A phenylalanine on a strand of Exosporium protein C offers its aromatic ring to a binder, amid a surface rich in glutamine, threonine and proline. This protein is our target, and the binder is a nanobody of 126 residues.

Target sequence: MTQLLDARTSTNITLATPLFPVDSFLFQNPTLVGQIGLNVAADTEGVIRVKLEGQIGVFIVAENAFSPVMQITIVRGDQPTDPLVSTTFVQFLPAEVGPKSIAIEAADFNVQAPESGVLVYTMYATSQSEDMGRPGPECLTGVAVTD

Starting nanobody: QVQLVESGGGLVQPGGSLRLSCAASGSIFQLSSNGWYRQAPGKQRELVAHINVLDTAKYADSVKGRFTISRDNAKNTVYLQMNSLKPEDTAVYYCNENPFWVPGLPSSSGGDYDSWGQGTQVTVSS

This is the structural model for those sequences.
């Protein structure tokens, strides 16, 4: 029988409205855009599964010379070097500008119960375009279950 | 470190063709975008062709229909097929590689976001 372990939502939005010029961009280095900690007792038994959903609001401030690509990555942990759960690429047309809303879904299976009792997931975003502003929202939701 | 080696340049008559090659080593090639740039004497380096991680290509207006960028992930090589060459195409051609972040590996530090080759000369002359 499947049992709910924990469900969490993180809102990592830039609460201050971005002023012109936009002062925060997704460029080259992975940027933390969401993080959750799910309560999973260290002695939890069974097959642990996690469903993850993320939303990232971006604003393309200028046209690009070539089709820009955004990379969105979820790791199990709190560091960019922690185990990969999902990585996704999103492409835009060179002439696209303005607000974009990106939704992603990911799943993690056969997860070991953490010794700390907290199962951490972190979402990172980056792009190879200097024109990818991040006004938000930035949300990560997770639900952990065991079978 | 990524290392890029261009080859295939040379002297060609107007209307001729050349294929440039850029062999990459020390990278996860399929997680990269690649470009060809050129620089004529006394001018700034300009983008000629770009191919992103999803194999979408973009060309400068001056070369559309004549040049084709492609890559072979098995050989870690990006190509520029140049047809119908004109004297205005005379330049040193440089290849570029810009890798995406690879989760689970150390983050790039300064200088690791762009890699450039040493250049190969293309001369179009009658």
């Amino acid at each position: 029988m499947t049992q709910l372990l924990d469900a969490r939502t993180s809102t990592n939005i830039t609460l201050a409205t971005p002023l012109f010029p936009v002062d925060s961009f997704l460029f080259q280095n992975p940027t933390l855009v969401g993080q959750i900690g799910l309560n999973v007792a260290a002695d939890t038994e069974g097959v642990i599964r996690v469903k993850l959903e993320g939303q990232i609001g971006v604003f393309i401030v200028a046209e690009n010379a070539f089709s820009p690509v955004m990379q969105i990555t979820i790791v199990r942990g709190d560091q960019p070097t922690d185990p990969l759960v999902s990585t996704t690429f999103v492409q835009f047309l060179p002439a696209e500008v303005g607000p974009k809303s990106i939704a992603i879904e990911a799943a993690d299976f056969n997860v070991q119960a953490p010794e700390s009792g907290v199962l951490v997931y972190t979402m990172y975003a980056t792009s190879q375009s200097e024109d990818m502003g991040r006004p938000g929202p930035e949300c990560l939701t997770g639900v952990a279950v065991t079978d | 470190q990524v290392q890029l080696v261009e080859s295939g340049g040379g002297l060609v008559q107007p209307g001729g063709s050349l294929r440039l090659s850029c062999a990459a080593s020390g990278s996860i090639f399929q997680l990269s975008s690649n470009g060809w740039y050129r620089q004529a004497p006394g001018k700034q380096r300009e983008l000629v062709a770009h191919i992103n991680v999803l194999d979408t290509a973009k060309y400068a207006d001056s070369v559309k229909g004549r040049f084709t960028i492609s890559r072979d992930n098995a050989k870690n090589t990006v190509y520029l097929q140049m047809n119908s060459l004109k004297p205005e195409d005379t330049a040193v051609y440089y290849c570029n590689e810009n890798p995406f972040w690879v989760p689970g590996l150390p983050s790039s530090s300064g200088g690791d976001y762009d890699s450039w080759g040493q250049g190969t000369q293309v001369t179009v002359s009658s």

Numbering is sequential along each chain, not by an antibody scheme. All structures and binding changes here are computational predictions, not observations. Each candidate is built on the running best and compared with it, beginning with the starting nanobody, which the model cannot place reliably on the target.

In the p.Leu54Ile variant, predicted binding is weaker than in the running best. This CDR2 substitution keeps the side chain hydrophobic but moves its branch closer to the backbone. Neither version docks convincingly, so contacts cannot explain the loss.

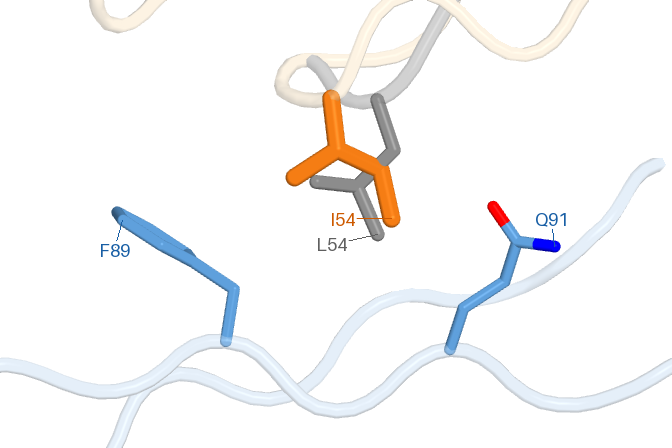
Binder substitution p.Leu54Ile, with the old side chain in gray, the new one in orange, and target Phe89 and Gln91 in blue. Each close-up shows one of several predicted models, with close polar atoms joined by dashes; some don't hold up in repeat predictions, and the text doesn't count them.

By the model's reckoning, p.Thr56Val makes a weaker binder than the running best. Valine keeps the shape of this CDR2 threonine while replacing its hydroxyl with a methyl group. The hydroxyl may matter, but there is no dependable pose to show a partner for it.

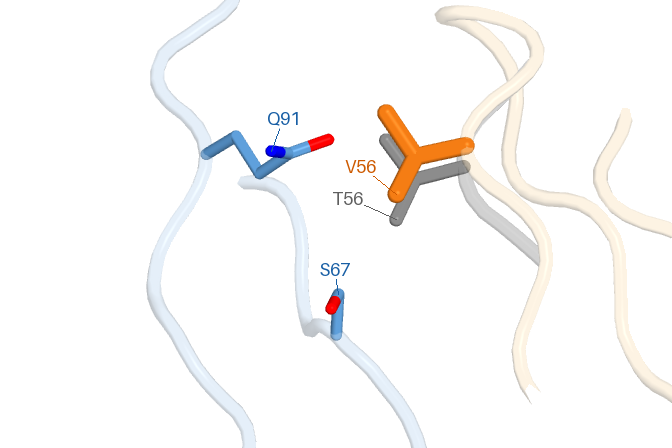
Binder substitution p.Thr56Val, with target Ser67 and Gln91.

Benchmarked against the running best, p.Thr56His ranks lower for predicted binding. The pose remains uncertain. Since both a nonpolar look-alike and a larger polar ring fall short, the position may prefer something both small and polar.

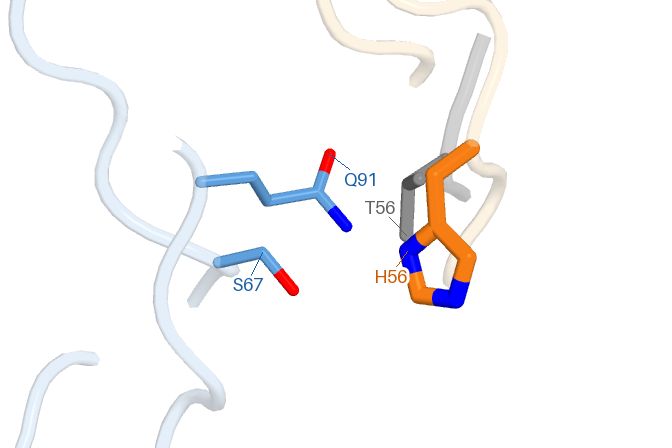
Binder substitution p.Thr56His, with target Ser67 and Gln91.

The computed effect of p.Tyr113Leu on binding is roughly neutral. CDR3 trades an aromatic ring and its hydroxyl for a smaller aliphatic group, with no trustworthy placement before or after. Tyrosine stays.

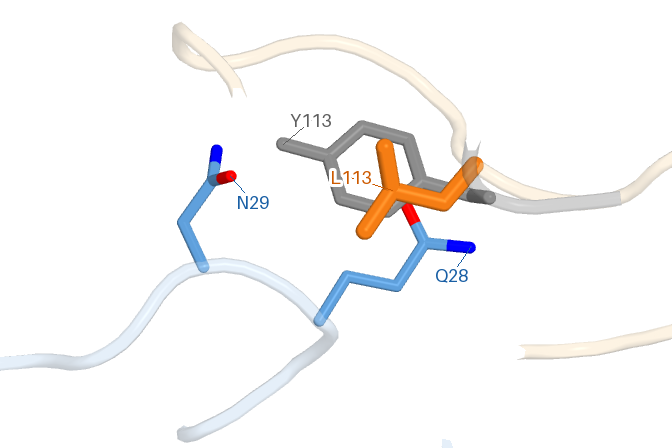
Binder substitution p.Tyr113Leu, with target Gln28 and Asn29.

As the model sees it, p.Leu54Glu is a loss for binding. Putting a negative charge in place of this hydrophobic CDR2 residue leaves the docking unresolved, and the starting nanobody remains the running best.

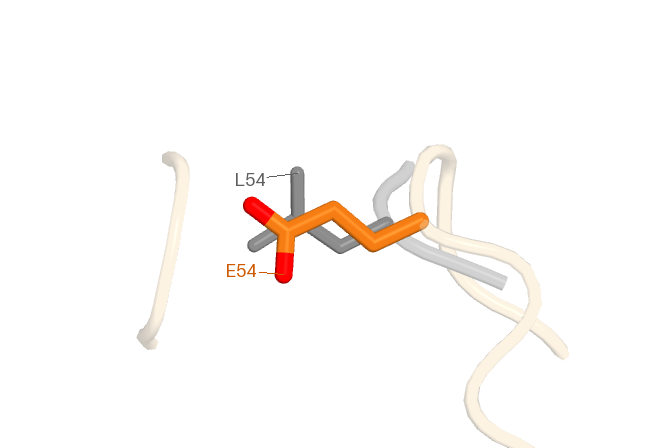
Binder substitution p.Leu54Glu, with the old binder laid onto the new pose and no target residue close enough to draw.

For p.Pro99Arg, the predicted outcome is a large gain of affinity. The nanobody now adopts a credible pose, yet the new CDR3 arginine only grazes target Gln128, hardly enough to explain the gain. Proline restricts the backbone and lacks an amide hydrogen, so its removal may let the loop take a shape that fits. This candidate becomes the running best.

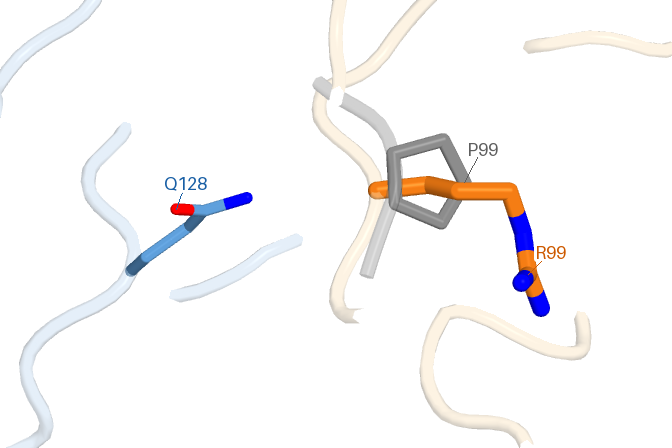
Binder substitution p.Pro99Arg, with target Gln128.

In the p.Asn52Thr/p.Leu105Val variant, the modelled association with the target is weaker than in the running best. In CDR2, Asn52 rests against target Val69 and hydrogen-bonds to target Gln91 and the backbone of Ser67. The shorter threonine retains Val69 and Gln91 but loses the backbone bond, and binder Val53 parts from Val69.

New packing of binder Thr56 on target Gln91, and of binder Lys58 on target Pro94, does not compensate. In CDR3, either residue at 105 merely brushes target Thr81. That makes position 52 the likelier cause, although the pair cannot be separated.

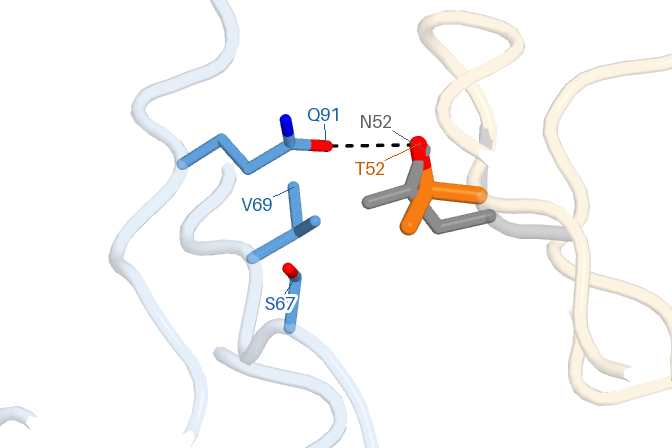
Binder substitution p.Asn52Thr, with target Ser67, Val69 and Gln91.

By the model's reckoning, p.Ser107Pro makes a stronger binder than the running best. This CDR3 serine has no lasting partner, whereas proline nestles against target Pro30 and Pro80. The backbone of binder Ser108 also gains a hydrogen bond to target Asn29, and binder Lys58 reaches target Pro94. A compact nonpolar ring plausibly suits the target's prolines and may stiffen the loop as well. Pro107 is carried forward with Arg99.

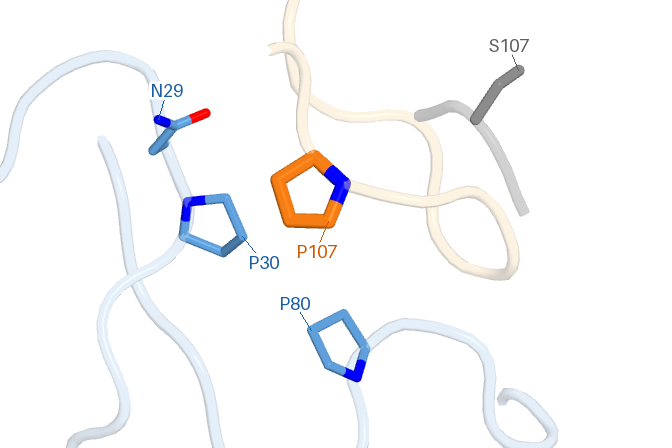
Binder substitution p.Ser107Pro, with target Asn29, Pro30 and Pro80 and the old binder laid onto the new pose.

Set against the running best, p.Asp55Gly ranks far lower for predicted binding. Neither residue at this CDR2 position holds a contact with the target, but the pose shifts. Binder Leu54 leaves target Phe89, binder Lys58 loses its hydrogen bond to the backbone of target Ala65, and the backbone of binder Asn98 loses its bond to target Gln128. Aspartate may support a loop shape that flexible glycine cannot maintain.

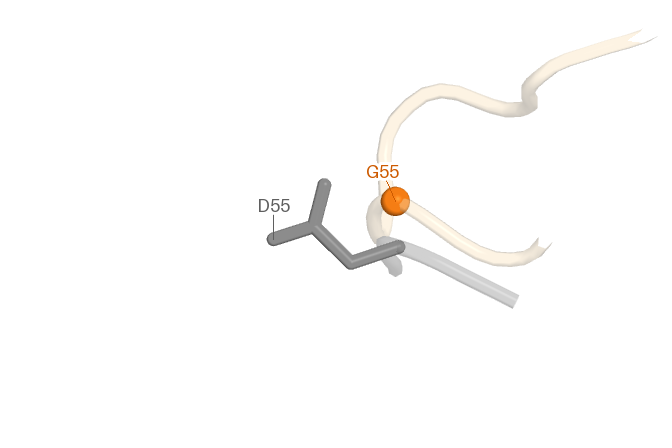
Binder substitution p.Asp55Gly, with no target residue near enough to show.

The predicted effect of p.Ser33Gln on binding is strongly negative. Ser33, in CDR1, hydrogen-bonds to target Gln128, while glutamine finds no stable partner. The bonds from binder Lys58 to target Ala65 and from binder Asn98 to target Gln128 disappear, as does the packing of binder Phe100 on target Thr126. The longer side chain probably does not fit where serine does.

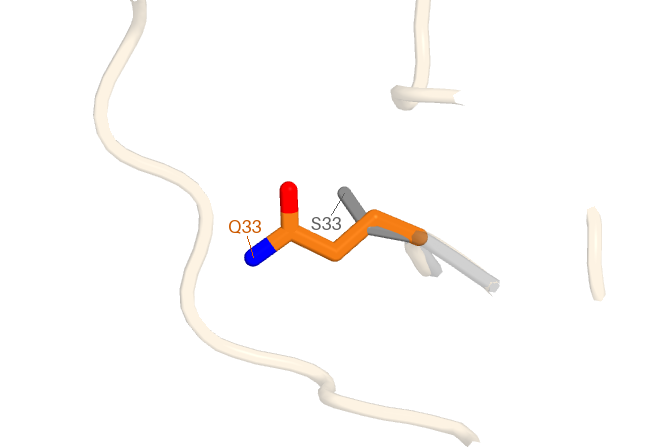
Binder substitution p.Ser33Gln, with the old binder laid onto the new pose and no target residue within drawing range.

As the model sees it, p.Ile28Asp/p.Lys58Asp is a gain for binding. Position 28, in CDR1, makes no persistent contact either way. In CDR2, Lys58 bonds to the backbone of target Ala65 and lies against Phe66 and Pro94. Aspartate keeps the Phe66 contact and exchanges the others for hydrogen bonds to the side chain and backbone of target Ser67.

A short carboxylate is well suited to accepting bonds from a hydroxyl and a neighboring amide. That may explain the gain, but neither substitution is tested alone. Both enter the running best.

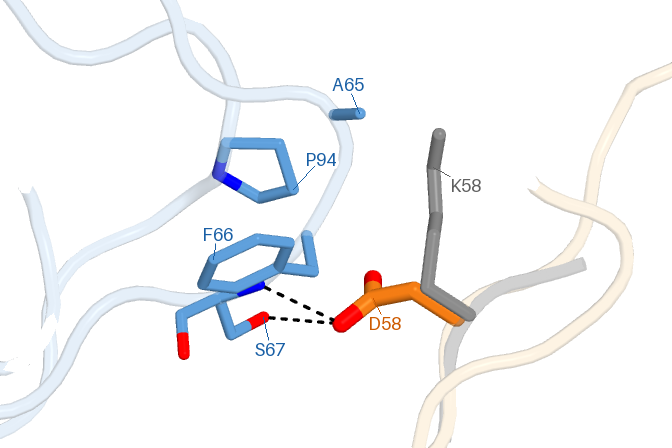
Binder substitution p.Lys58Asp, with target Ala65, Phe66, Ser67 and Pro94.

For p.Leu31Tyr, the predicted outcome is a large loss of affinity. Leu31, in CDR1, leans on target Phe89, and with tyrosine there the model can no longer settle on a pose. Pairing aromatic rings can be favorable, but this spot seems to lack room for a longer, more rigid side chain.

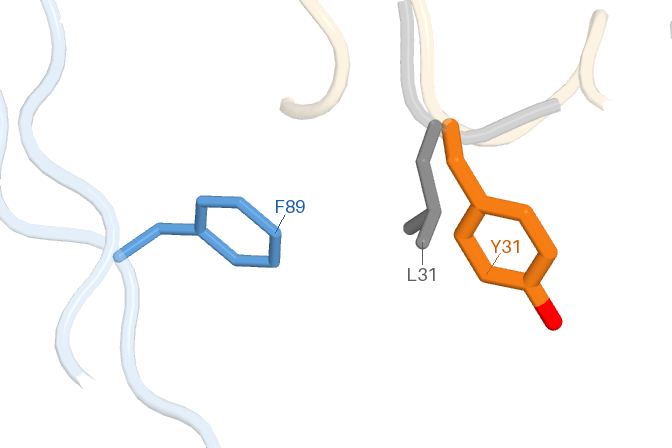
Binder substitution p.Leu31Tyr, with target Phe89 and the variant laid onto the earlier design's pose.

In the p.Leu31Tyr/p.Leu105Arg variant, computed binding is far weaker than in the running best. Binder Leu31 meets target Phe89 and binder Leu105 skims target Pro80 and Thr81, but their replacements yield no reliable pose. Tyrosine alone already causes such a loss, so we learn only that arginine does not rescue it.

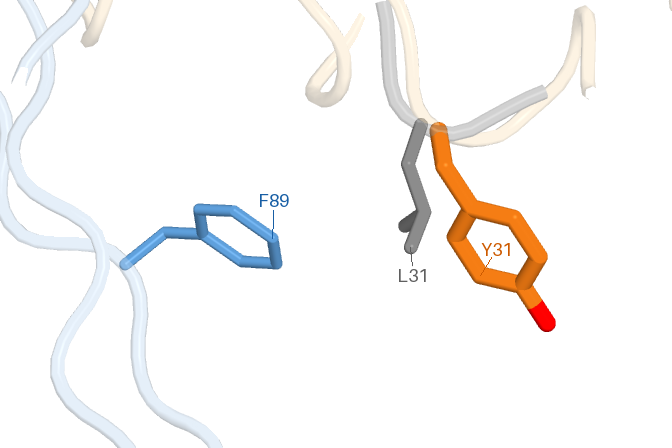
Binder substitution p.Leu31Tyr in the paired variant, laid onto the earlier design's pose, with target Phe89.

By the model's reckoning, p.Ser32Asp/p.Gly104Asp makes a much weaker binder than the running best. In CDR1, position 32 loses a faint contact with target Gln128. In CDR3, Gly104 forms a backbone-to-backbone hydrogen bond with target Pro80, which aspartate gives up for a glancing contact with target Leu84. Glycine may permit a turn that this bond requires, though either substitution could be responsible.

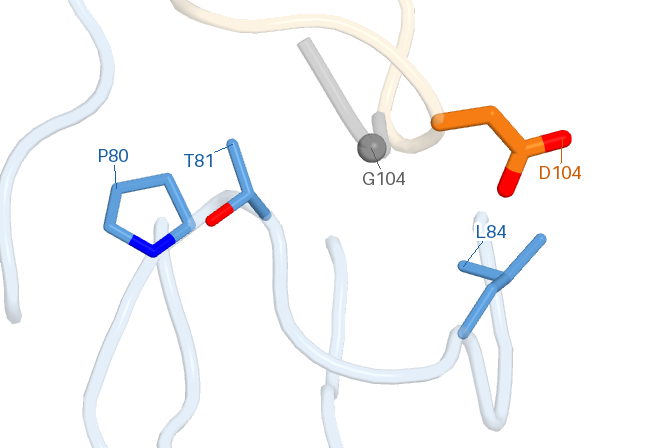
Binder substitution p.Gly104Asp, with target Pro80, Thr81 and Leu84.

Benchmarked against the running best, p.Gly110Arg ranks about equally for predicted binding. Neither residue engages the target consistently, which may be why this part of CDR3 tolerates added bulk and charge. The substitution is not kept.

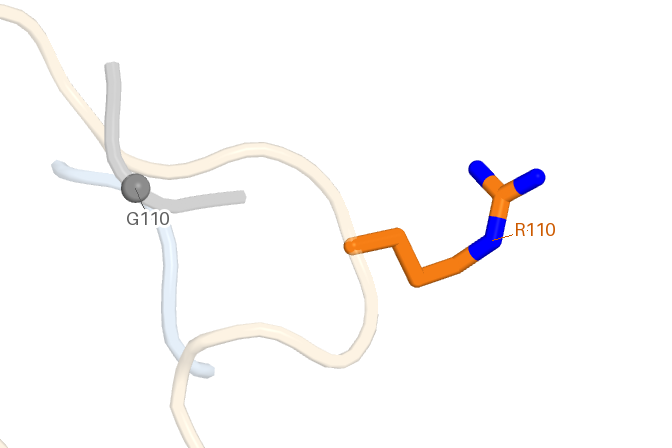
Binder substitution p.Gly110Arg, with the old binder laid onto the new pose and no target residue close enough to draw.

The modelled effect of p.Ser33Asn/p.Tyr113Leu on binding is strongly negative. Asparagine loses serine's hydrogen bond to target Gln128 and only brushes target Gln71 and Phe89. Binder Tyr113 lies against target Gln28 and Asn29, hydrogen-bonding to the latter, while leucine settles on target Pro30 and Pro80 instead. Binder Phe100 also loses touch with target Thr126 and Ser127.

The result echoes p.Ser33Gln, suggesting that position 33 needs to stay small. However, the earlier neutral result for p.Tyr113Leu comes from a design without a dependable pose, so it does not clear leucine here.

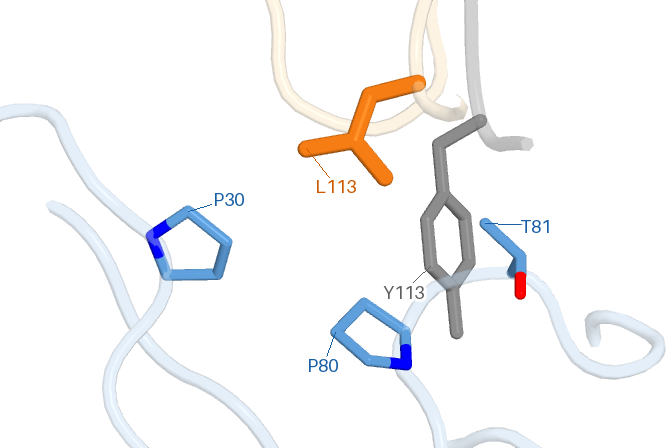
Binder substitution p.Tyr113Leu, with target Pro30, Pro80 and Thr81 and the old binder laid onto the new pose.

As the model sees it, p.Ser108Pro makes little difference to binding. This CDR3 serine has only marginal contact with target Asn29 in the running best, and proline makes none that lasts. Unlike its neighbor at 107, the new ring finds no surface to rest on, and serine stays.

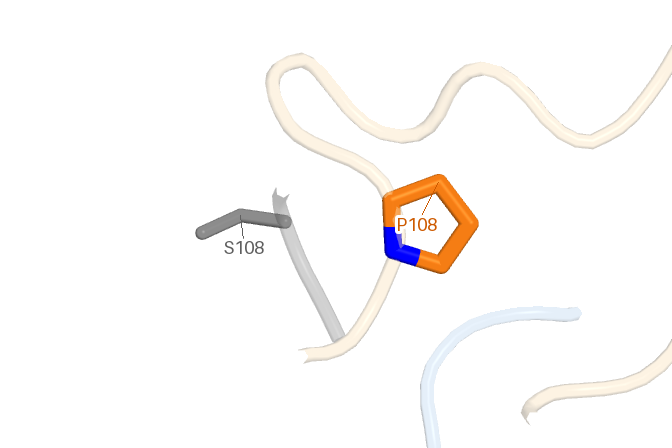
Binder substitution p.Ser108Pro, with no target residue near enough to show.

The best design overall is p.Ile28Asp/p.Lys58Asp/p.Pro99Arg/p.Ser107Pro. It is predicted to bind far better than the starting nanobody, and its interface is modelled with confidence.

Final sequence: QVQLVESGGGLVQPGGSLRLSCAASGSDFQLSSNGWYRQAPGKQRELVAHINVLDTADYADSVKGRFTISRDNAKNTVYLQMNSLKPEDTAVYYCNENRFWVPGLPPSSGGDYDSWGQGTQVTVSS

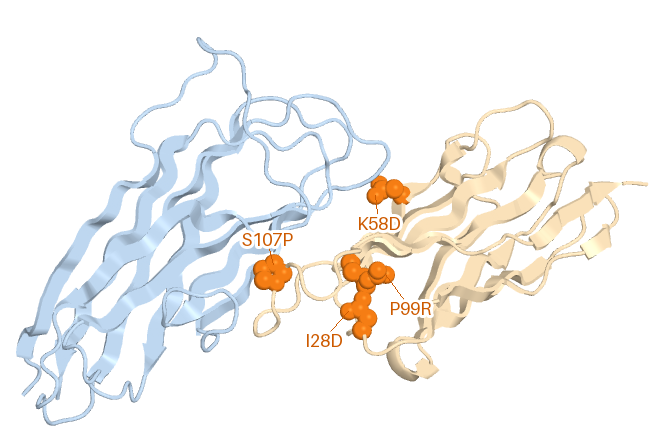
The whole final complex, with the target in pale blue, the binder in pale orange and the side chains that differ from the start as orange spheres.

Against this target, the predictions favor a CDR3 that covers the surface with rings. Binder Phe100 spans target Val69, Gln71, Phe89 and Thr126 through Gln128. Binder Trp101 lies against target Pro30, Thr73, Pro80 and Tyr124, and binder Pro103 and Pro106 add packing nearby. These positions are never varied, so their importance is inferred from contacts. Binder Pro107 is favored beside target Pro30 and Pro80, while position 99 does far better with arginine than proline. The preferred pose also uses binder Gly104 for a backbone bond to target Pro80, and binder Tyr113 to engage target Gln28 and Asn29.

Around target Phe89, the predictions favor aliphatic side chains of moderate size, supplied by binder Leu31, Val53 and Leu54. Polar partners are met by short hydrogen-bonding residues: binder Ser33 for target Gln128, binder Asn52 and Thr56 for target Gln91, and binder Asn52 and Asp58 for target Ser67. Beside these, binder Leu47 and His50 cover target Ala65 and Phe66.

On the binder, the predictions argue against tyrosine at 31, larger amides at 33, glycine in place of Asp55 despite its lack of direct contact, and aspartates introduced together at 32 and 104.